# Designing a minibinder for a Clostridium DUF3006 domain-containing protein

Target sequence: MRRSYIVDRIEGSFAVCEEEDGTMENISLEKIKGDIRDGVILLETCKGYFRVDEEKTREREKEVQDFMKGMWSDEE

Starting binder sequence: GKLRPVPLKAKLISLKNGKMTYEVTDLDGNKITIEYDSKKPNTFKVTAPDGTTREIEAEKRLRTVSAAWFTDNNKKYRLRRRGRKLYVAQLVQ

This is the structural model for those sequences.
């Protein structure tokens, strides 16, 4: 199965990304095609090169939004 | 009774070496510092207004997103981190 990377943040010329096991990796922005921003999912297109997977990013955004809803719920 | 979340201002004041430090202003104007270190992704370091520091563990995580809560001086706080953005609320009656 192919591992996925999620962009945590941009620092200078690198995307700081989180892999499925929690490992953080820096991926040079010049090796990523697409709209690079916090929270996007990267698909490896060939060794060391990536593109933003907008469809998977949208699916994940729904999951993140559900996660964040608990922020604003009353507590009994 | 029921506690409701009231959003607090949280400002990113430092980003370096995998650490993000935020200054949070509570409803009374007091400053709380919260630090997230990518090398310890399941924890947050909380520094109270009096300077005392403790670590708290994340209650839940998704990659690049985590949630926690803590108390200080009988006040309860809820937090969520998404990338560089920290959301903090004070729970009030």
């Amino acid at each position: 199965m192919r591992r996925s990377y999620i962009v945590d943040r941009i620092e200078g010329s690198f995307a700081v990304c989180e892999e499925e096991d929690g490992t953080m990796e820096n991926i040079s922005l010049e090796k990523i095609k697409g709209d690079i921003r916090d929270g996007v999912i990267l698909l490896e297109t060939c060794k060391g090169y990536f593109r933003v997977d907008e469809e998977k990013t949208r699916e994940r955004e729904k999951e993140v939004q559900d996660f964040m809803k608990g922020m604003w719920s009353d507590e009994e | 009774g029921k506690l409701r979340p009231v959003p607090l201002k949280a400002k990113l004041i430092s980003l370096k070496n995998g650490k993000m430090t935020y200054e949070v202003t509570d409803l009374d104007g007091n400053k709380i510092t919260i630090e997230y270190d990518s090398k310890k992704p399941n924890t947050f370091k909380v520094t109270a207004p009096d300077g005392t520091t403790r670590e708290i563990e994340a209650e839940k995580r998704l990659r690049t997103v985590s949630a926690a809560w803590f108390t200080d001086n009988n006040k309860k706080y809820r937090l969520r981190r998404r990338g560089r953005k920290l959301y903090v609320a004070q729970l009030v009656q």

Every structure here is a prediction, and every verdict on binding comes from scoring those predicted interfaces, not from measurement.

## The target's helix and acidic tail

We begin with P7K and V65S, and the variant scores about level with the starting design. Both swaps lie in binder strands. Lys7 rests against the target's Trp72 as proline did, while Ser65 keeps contact with target Phe67 but gives up Val64. That smaller hydrophobic footprint seems tolerable, and the starting design remains the incumbent.

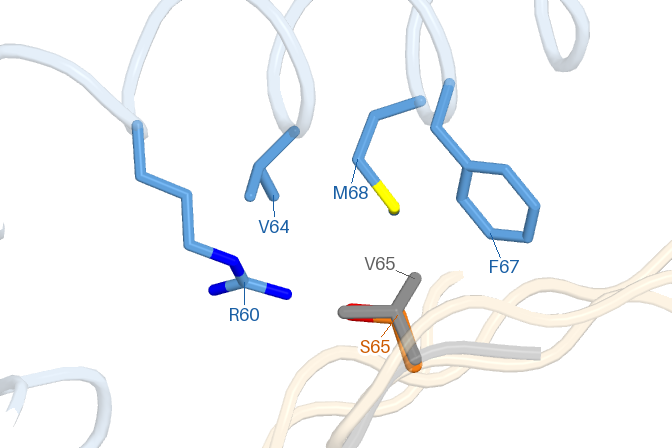
V65S near target Arg60, Val64, Phe67 and Met68, with the old side chain gray, the new one orange and target residues blue. Each close-up shows one of several predicted models, with close polar atoms joined by dashes; the text counts only contacts that most of the models share.

Next come K2R and L79V, and predicted affinity increases. Arg2, in the binder's opening loop, still lies against target Asp74, though the lysine's salt bridge to Glu76 is absent here. Strand position 79 only grazes target Met71 with either side chain. Elsewhere, binder Leu15 picks up target Arg9. These contacts don't explain the gain, but both swaps carry forward in the new incumbent.

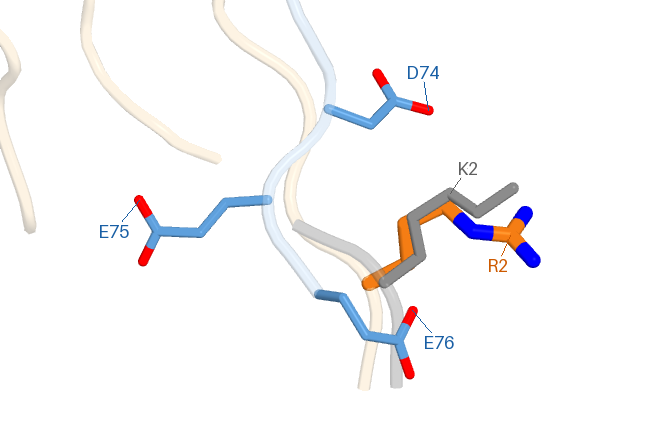
K2R beside target Asp74, Glu75 and Glu76.

With R2K and K76T, the score is essentially unchanged. Lys2 keeps the contact with target Asp74, while threonine at strand position 76 forfeits a salt bridge to target Glu75. That bridge looks dispensable, and either positive residue seems to serve at position 2. The incumbent stays.

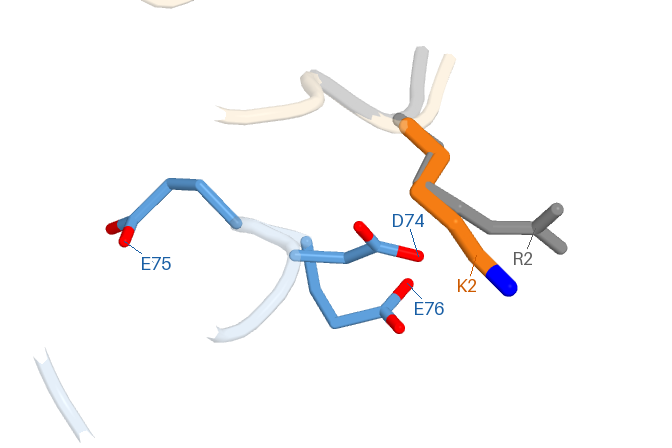
R2K with target Asp74, Glu75 and Glu76.

A67E with R78M scores far below the incumbent. The binder's Arg78 reaches from its strand to hydrogen-bond with the target backbone at Gly70, Met71 and Ser73, and pairs with Glu75. Methionine has no such donors or charge and keeps only the packing on Met71. On the neighboring strand, Glu67 hardly meets the target Phe67 that alanine sits against. Either loss could be costly, and we keep neither swap.

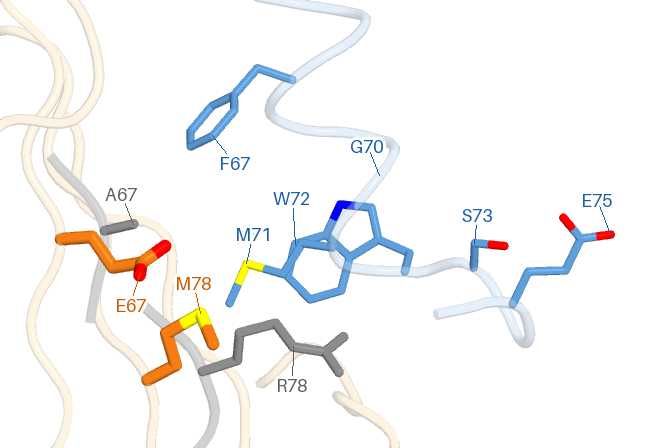
R78M and A67E among target Phe67, Gly70, Met71, Trp72, Ser73 and Glu75.

## Around target Arg9 and along the helix

For G1Y and R84E, predicted affinity decreases sharply. The binder's first residue only brushes the target's tail, before and after. Loop residue Arg84 lies along target Arg9 and pairs with Asp38, whereas glutamate finds no lasting partner, perhaps repelled by that aspartate. Binder Leu3 also loses its backbone hydrogen bond to target Glu75, so the disturbance reaches both regions.

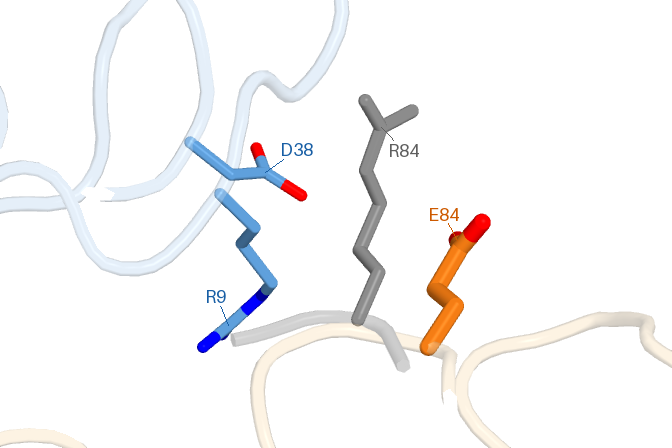
R84E near target Arg9 and Asp38.

The step combining R80K and R84K is predicted to bind much more weakly, although both charges are preserved. Strand residue Lys80 trades target Phe67 for Trp72 and a hydrogen bond to the Met68 backbone. Lys84 still touches target Arg9 but misses Asp38. The binder's Leu3, Pro5 and Pro7 all lose contacts around the end of the target helix, suggesting a shifted fit that we can't yet pin on either swap.

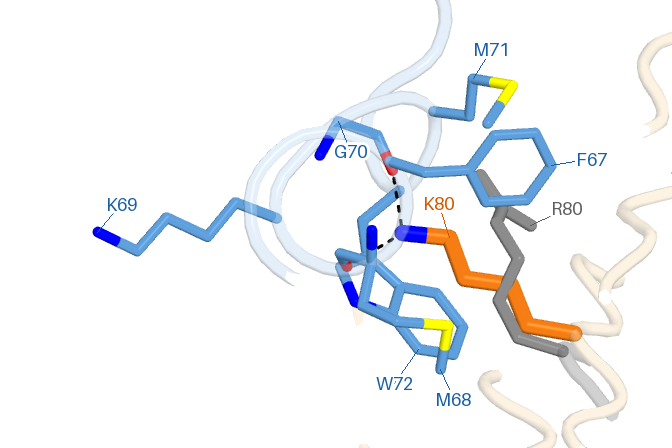
R80K against target Phe67, Met68, Lys69, Gly70, Met71 and Trp72.

Now we try K76L and R81M, which score far below the incumbent. Each removes a positive charge from the same binder strand: Lys76 pairs with target Glu75, and Arg81 with target Asp8. The variant has no reliable predicted arrangement, so we can't read new contacts. Since threonine is tolerated at 76, suspicion falls on losing Arg81, though leucine could bring its own trouble.

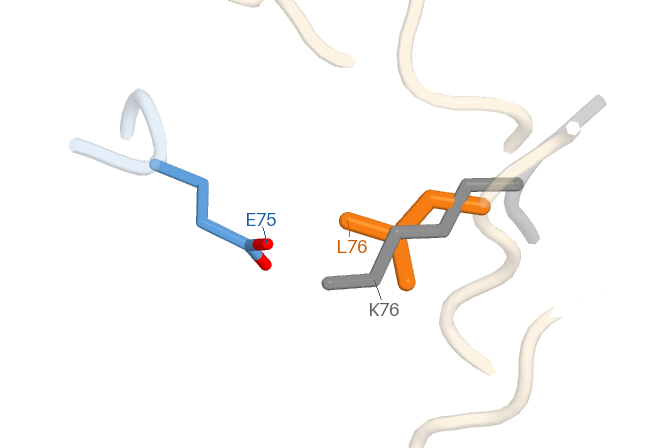
K76L near target Glu75, with the variant laid onto the earlier design's pose.

S38V and V65R also bring a steep drop in predicted affinity, and the binder's placement is again uncertain. Valine in the binder's loop cannot make the side-chain hydrogen bond that Ser38 offers target Arg9. Position 65 faces target Phe67, where valine and serine both fit, so a long, charged arginine may crowd the helix.

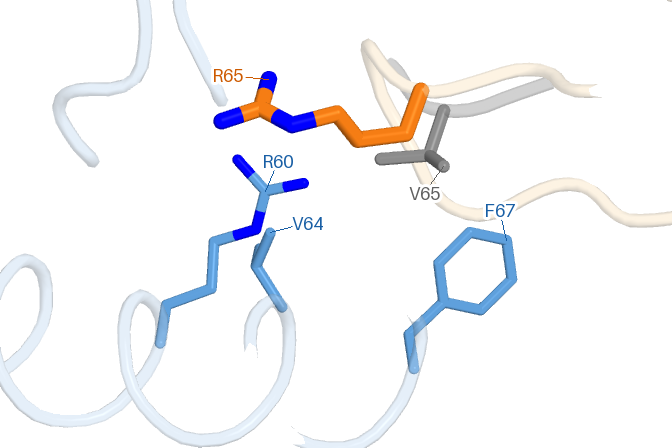
V65R near target Arg60, Val64 and Phe67.

Swapping two strand neighbors, K60H and R61L, gives a design predicted to bind far more weakly. The binder's Lys60 forms a salt bridge with target Glu18, which histidine reduces to a hydrogen bond. Leu61 lies on target Phe67 just as arginine does. Removing positive charge near an acidic surface is a plausible cause, and binder Leu3 again lets go of the tail.

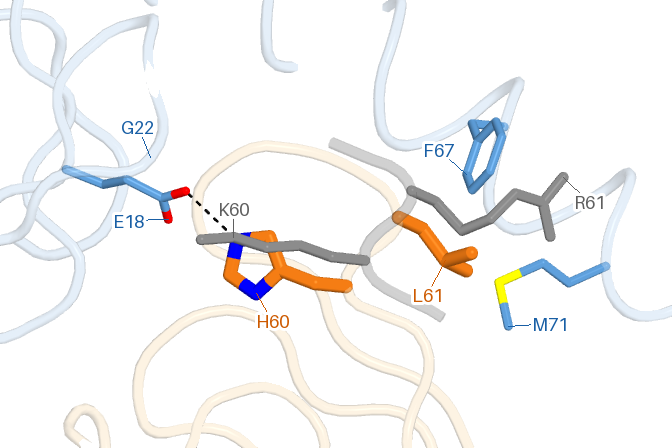
R61L and K60H with target Glu18, Gly22, Phe67 and Met71.

## The tail and the target's strands

R84K paired with L91F scores well below the incumbent. Lys84 again keeps target Arg9 and loses Asp38. On the binder's last strand, Leu91 sits against target Glu75, while the bulkier phenylalanine only skims Met71 and Asp74. Every replacement of Arg84 has now accompanied a large drop, which implicates it, although it is never changed alone.

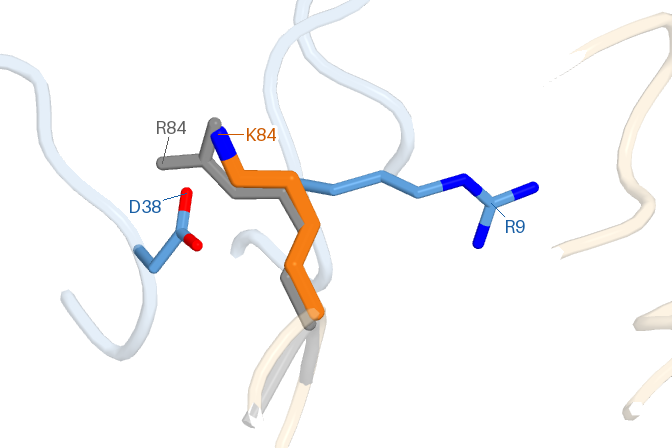
R84K beside target Arg9 and Asp38.

With L3R and L91Y, predicted affinity decreases. Binder Leu3 holds target Glu75 backbone to backbone, but Arg3 loses that bond and scarcely reaches Asp74. Tyr91 shifts from target Glu75 to Asp74. Extra positive charge evidently doesn't guarantee a better match to an acidic tail, and the local shape may matter more. The incumbent stands.

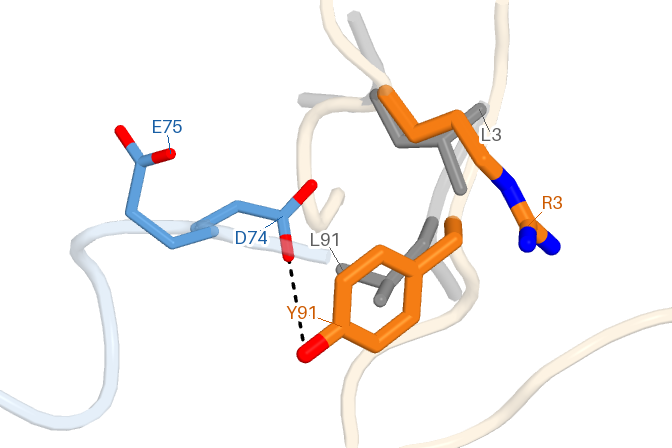
L91Y and L3R near target Asp74 and Glu75.

The next step, M20F with S38E, is predicted to bind more tightly. Binder Glu38 turns the serine's hydrogen bond to target Arg9 into a salt bridge and adds contact with Met24, despite approaching the like-charged Asp8. Strand residue Phe20 packs on the same arginine as methionine did, now with a ring that could favor a cation–π interaction. Either swap, or both, may account for the gain.

Meanwhile, binder Arg84 gives up target Asp38 and hydrogen-bonds to the Ile10 backbone, so its value probably goes beyond that salt bridge. This design becomes the incumbent, carrying both swaps.

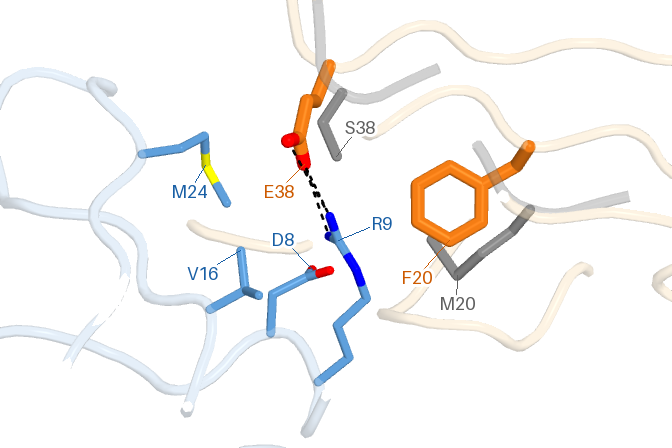
S38E and M20F around target Asp8, Arg9, Val16 and Met24.

## The helix face and its flanks

K40N and R80A leave predicted affinity about where it is. Binder loop position 40 has no persistent target contact either way. Ala80 drops target Phe67 but still touches Met68 and Met71, and binder Leu62 picks up Phe67. The long arginine appears unnecessary here, but the incumbent is unchanged.

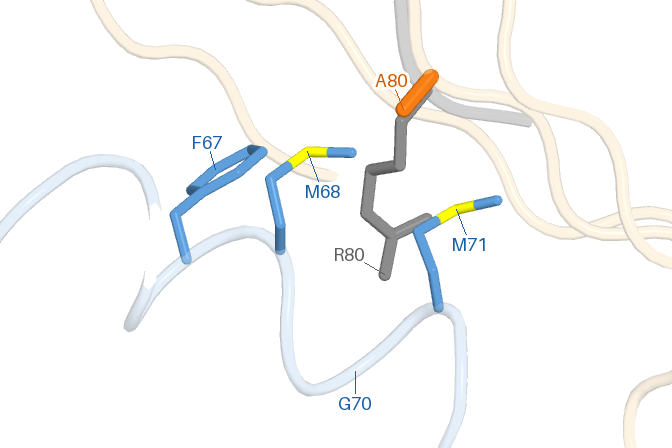
R80A facing target Phe67, Met68, Gly70 and Met71.

Combining N30K with R80A again scores on a par with the incumbent, which we keep. Binder strand position 30 makes no regular contact with the target as either residue, and Ala80 retains both methionines. This tolerance suggests that the earlier drop with R80K and R84K comes from position 84, or from something particular to lysine at 80.

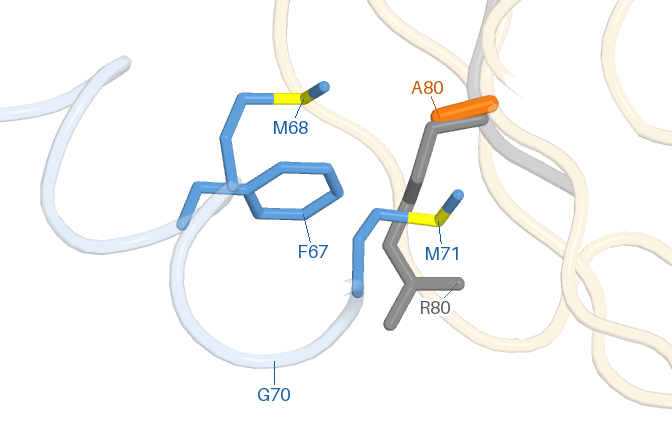
R80A with target Phe67, Met68, Gly70 and Met71.

For A67M and A89D, the score falls far below the incumbent's. Binder Met67 keeps target Phe67 and adds Met68. Ala89, on the last strand, sits against target Trp72, and aspartate abandons that contact. Binder Arg2 also loses the tail. A charge is probably ill suited to this hydrophobic spot, though the extra bulk at 67 may contribute.

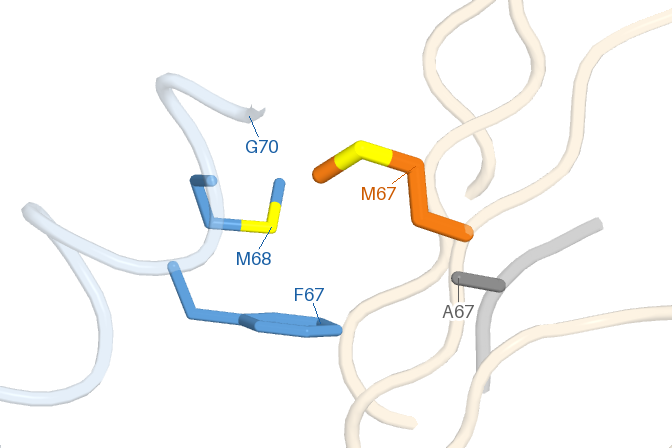
A67M beside target Phe67, Met68 and Gly70.

L15V with R61E is predicted to bind much more weakly, with no dependable model of the complex. Binder strand residue Leu15 is by now only at the fringe of target Arg9 and Glu11. Arg61 lies on target Phe67, and in some models pairs with Glu18 instead. That makes the charge reversal the likelier culprit, consistent with the drop when leucine takes this position.

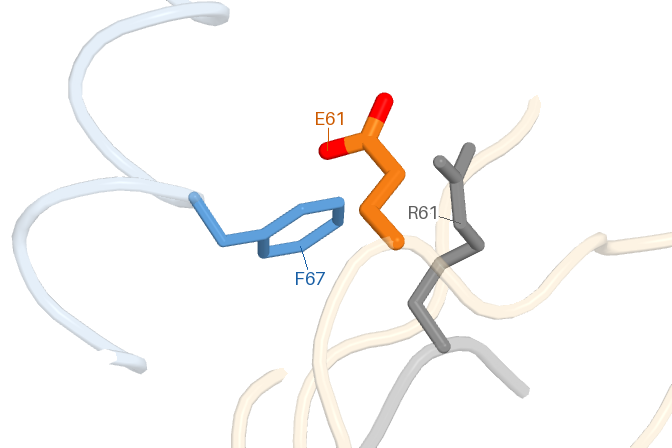
R61E near target Phe67, with the variant laid onto the earlier design's pose.

K76R and R82K produce no real change in predicted affinity. Binder Arg76 preserves the salt bridge to target Glu75. On the same strand, Lys82 stays against target Val64 and loses the bridge to Glu61, but also escapes the like-charged Arg60. Those effects may cancel, and the incumbent remains.

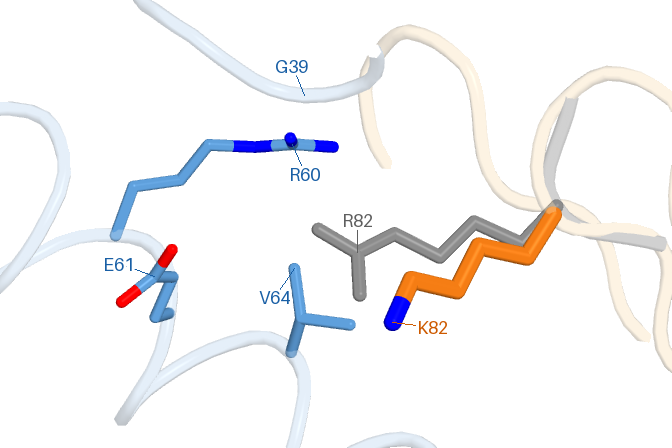
R82K among target Gly39, Arg60, Glu61 and Val64.

## What this target wants

The best design carries K2R, L79V, M20F and S38E. It scores above the starting design, and its interface is predicted with confidence.

Final binder sequence: GRLRPVPLKAKLISLKNGKFTYEVTDLDGNKITIEYDEKKPNTFKVTAPDGTTREIEAEKRLRTVSAAWFTDNNKKYRVRRRGRKLYVAQLVQ

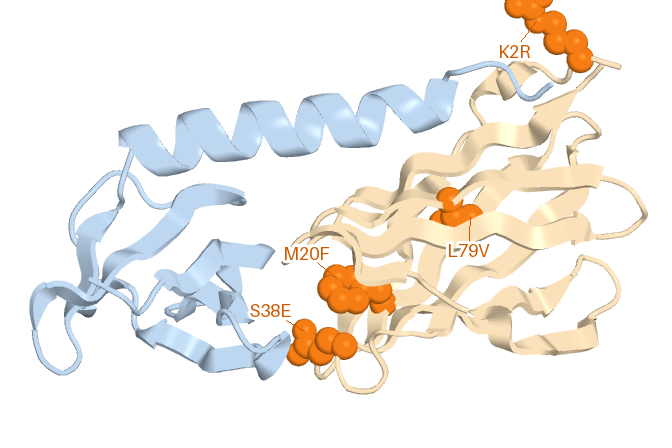
The final complex, with the target pale blue, the binder pale orange and side chains that differ from the start as orange spheres.

Because the swaps come in pairs, advice on single positions is an inference. Around the target's Arg9, the predictions favor binder Phe20 and Glu38 together, with Arg84 retained. Near target Asp8 and Glu18, they favor positive residues at binder positions 81, 60 and 61. Binder Arg63 and Thr64 also hydrogen-bond to the target's strands, and Leu62 packs on its helix, but these three are never varied.

Along the target's Phe67 and Trp72, the predictions favor compact, uncharged side chains: valine or serine at binder position 65, and alanine at 67 and 89. Where the helix runs into the tail, they favor binder Arg78 with its hydrogen bonds to the target backbone, and leucine at 3 and 91. Binder positions 2, 7, 76, 80 and 82 allow some latitude.

The changes to avoid, on these predictions, are charges against the hydrophobic helix face, aromatic rings at 91, and the loss of positive residues facing the target's acidic strands. Even lysine appears to be a poor substitute for the binder's Arg84.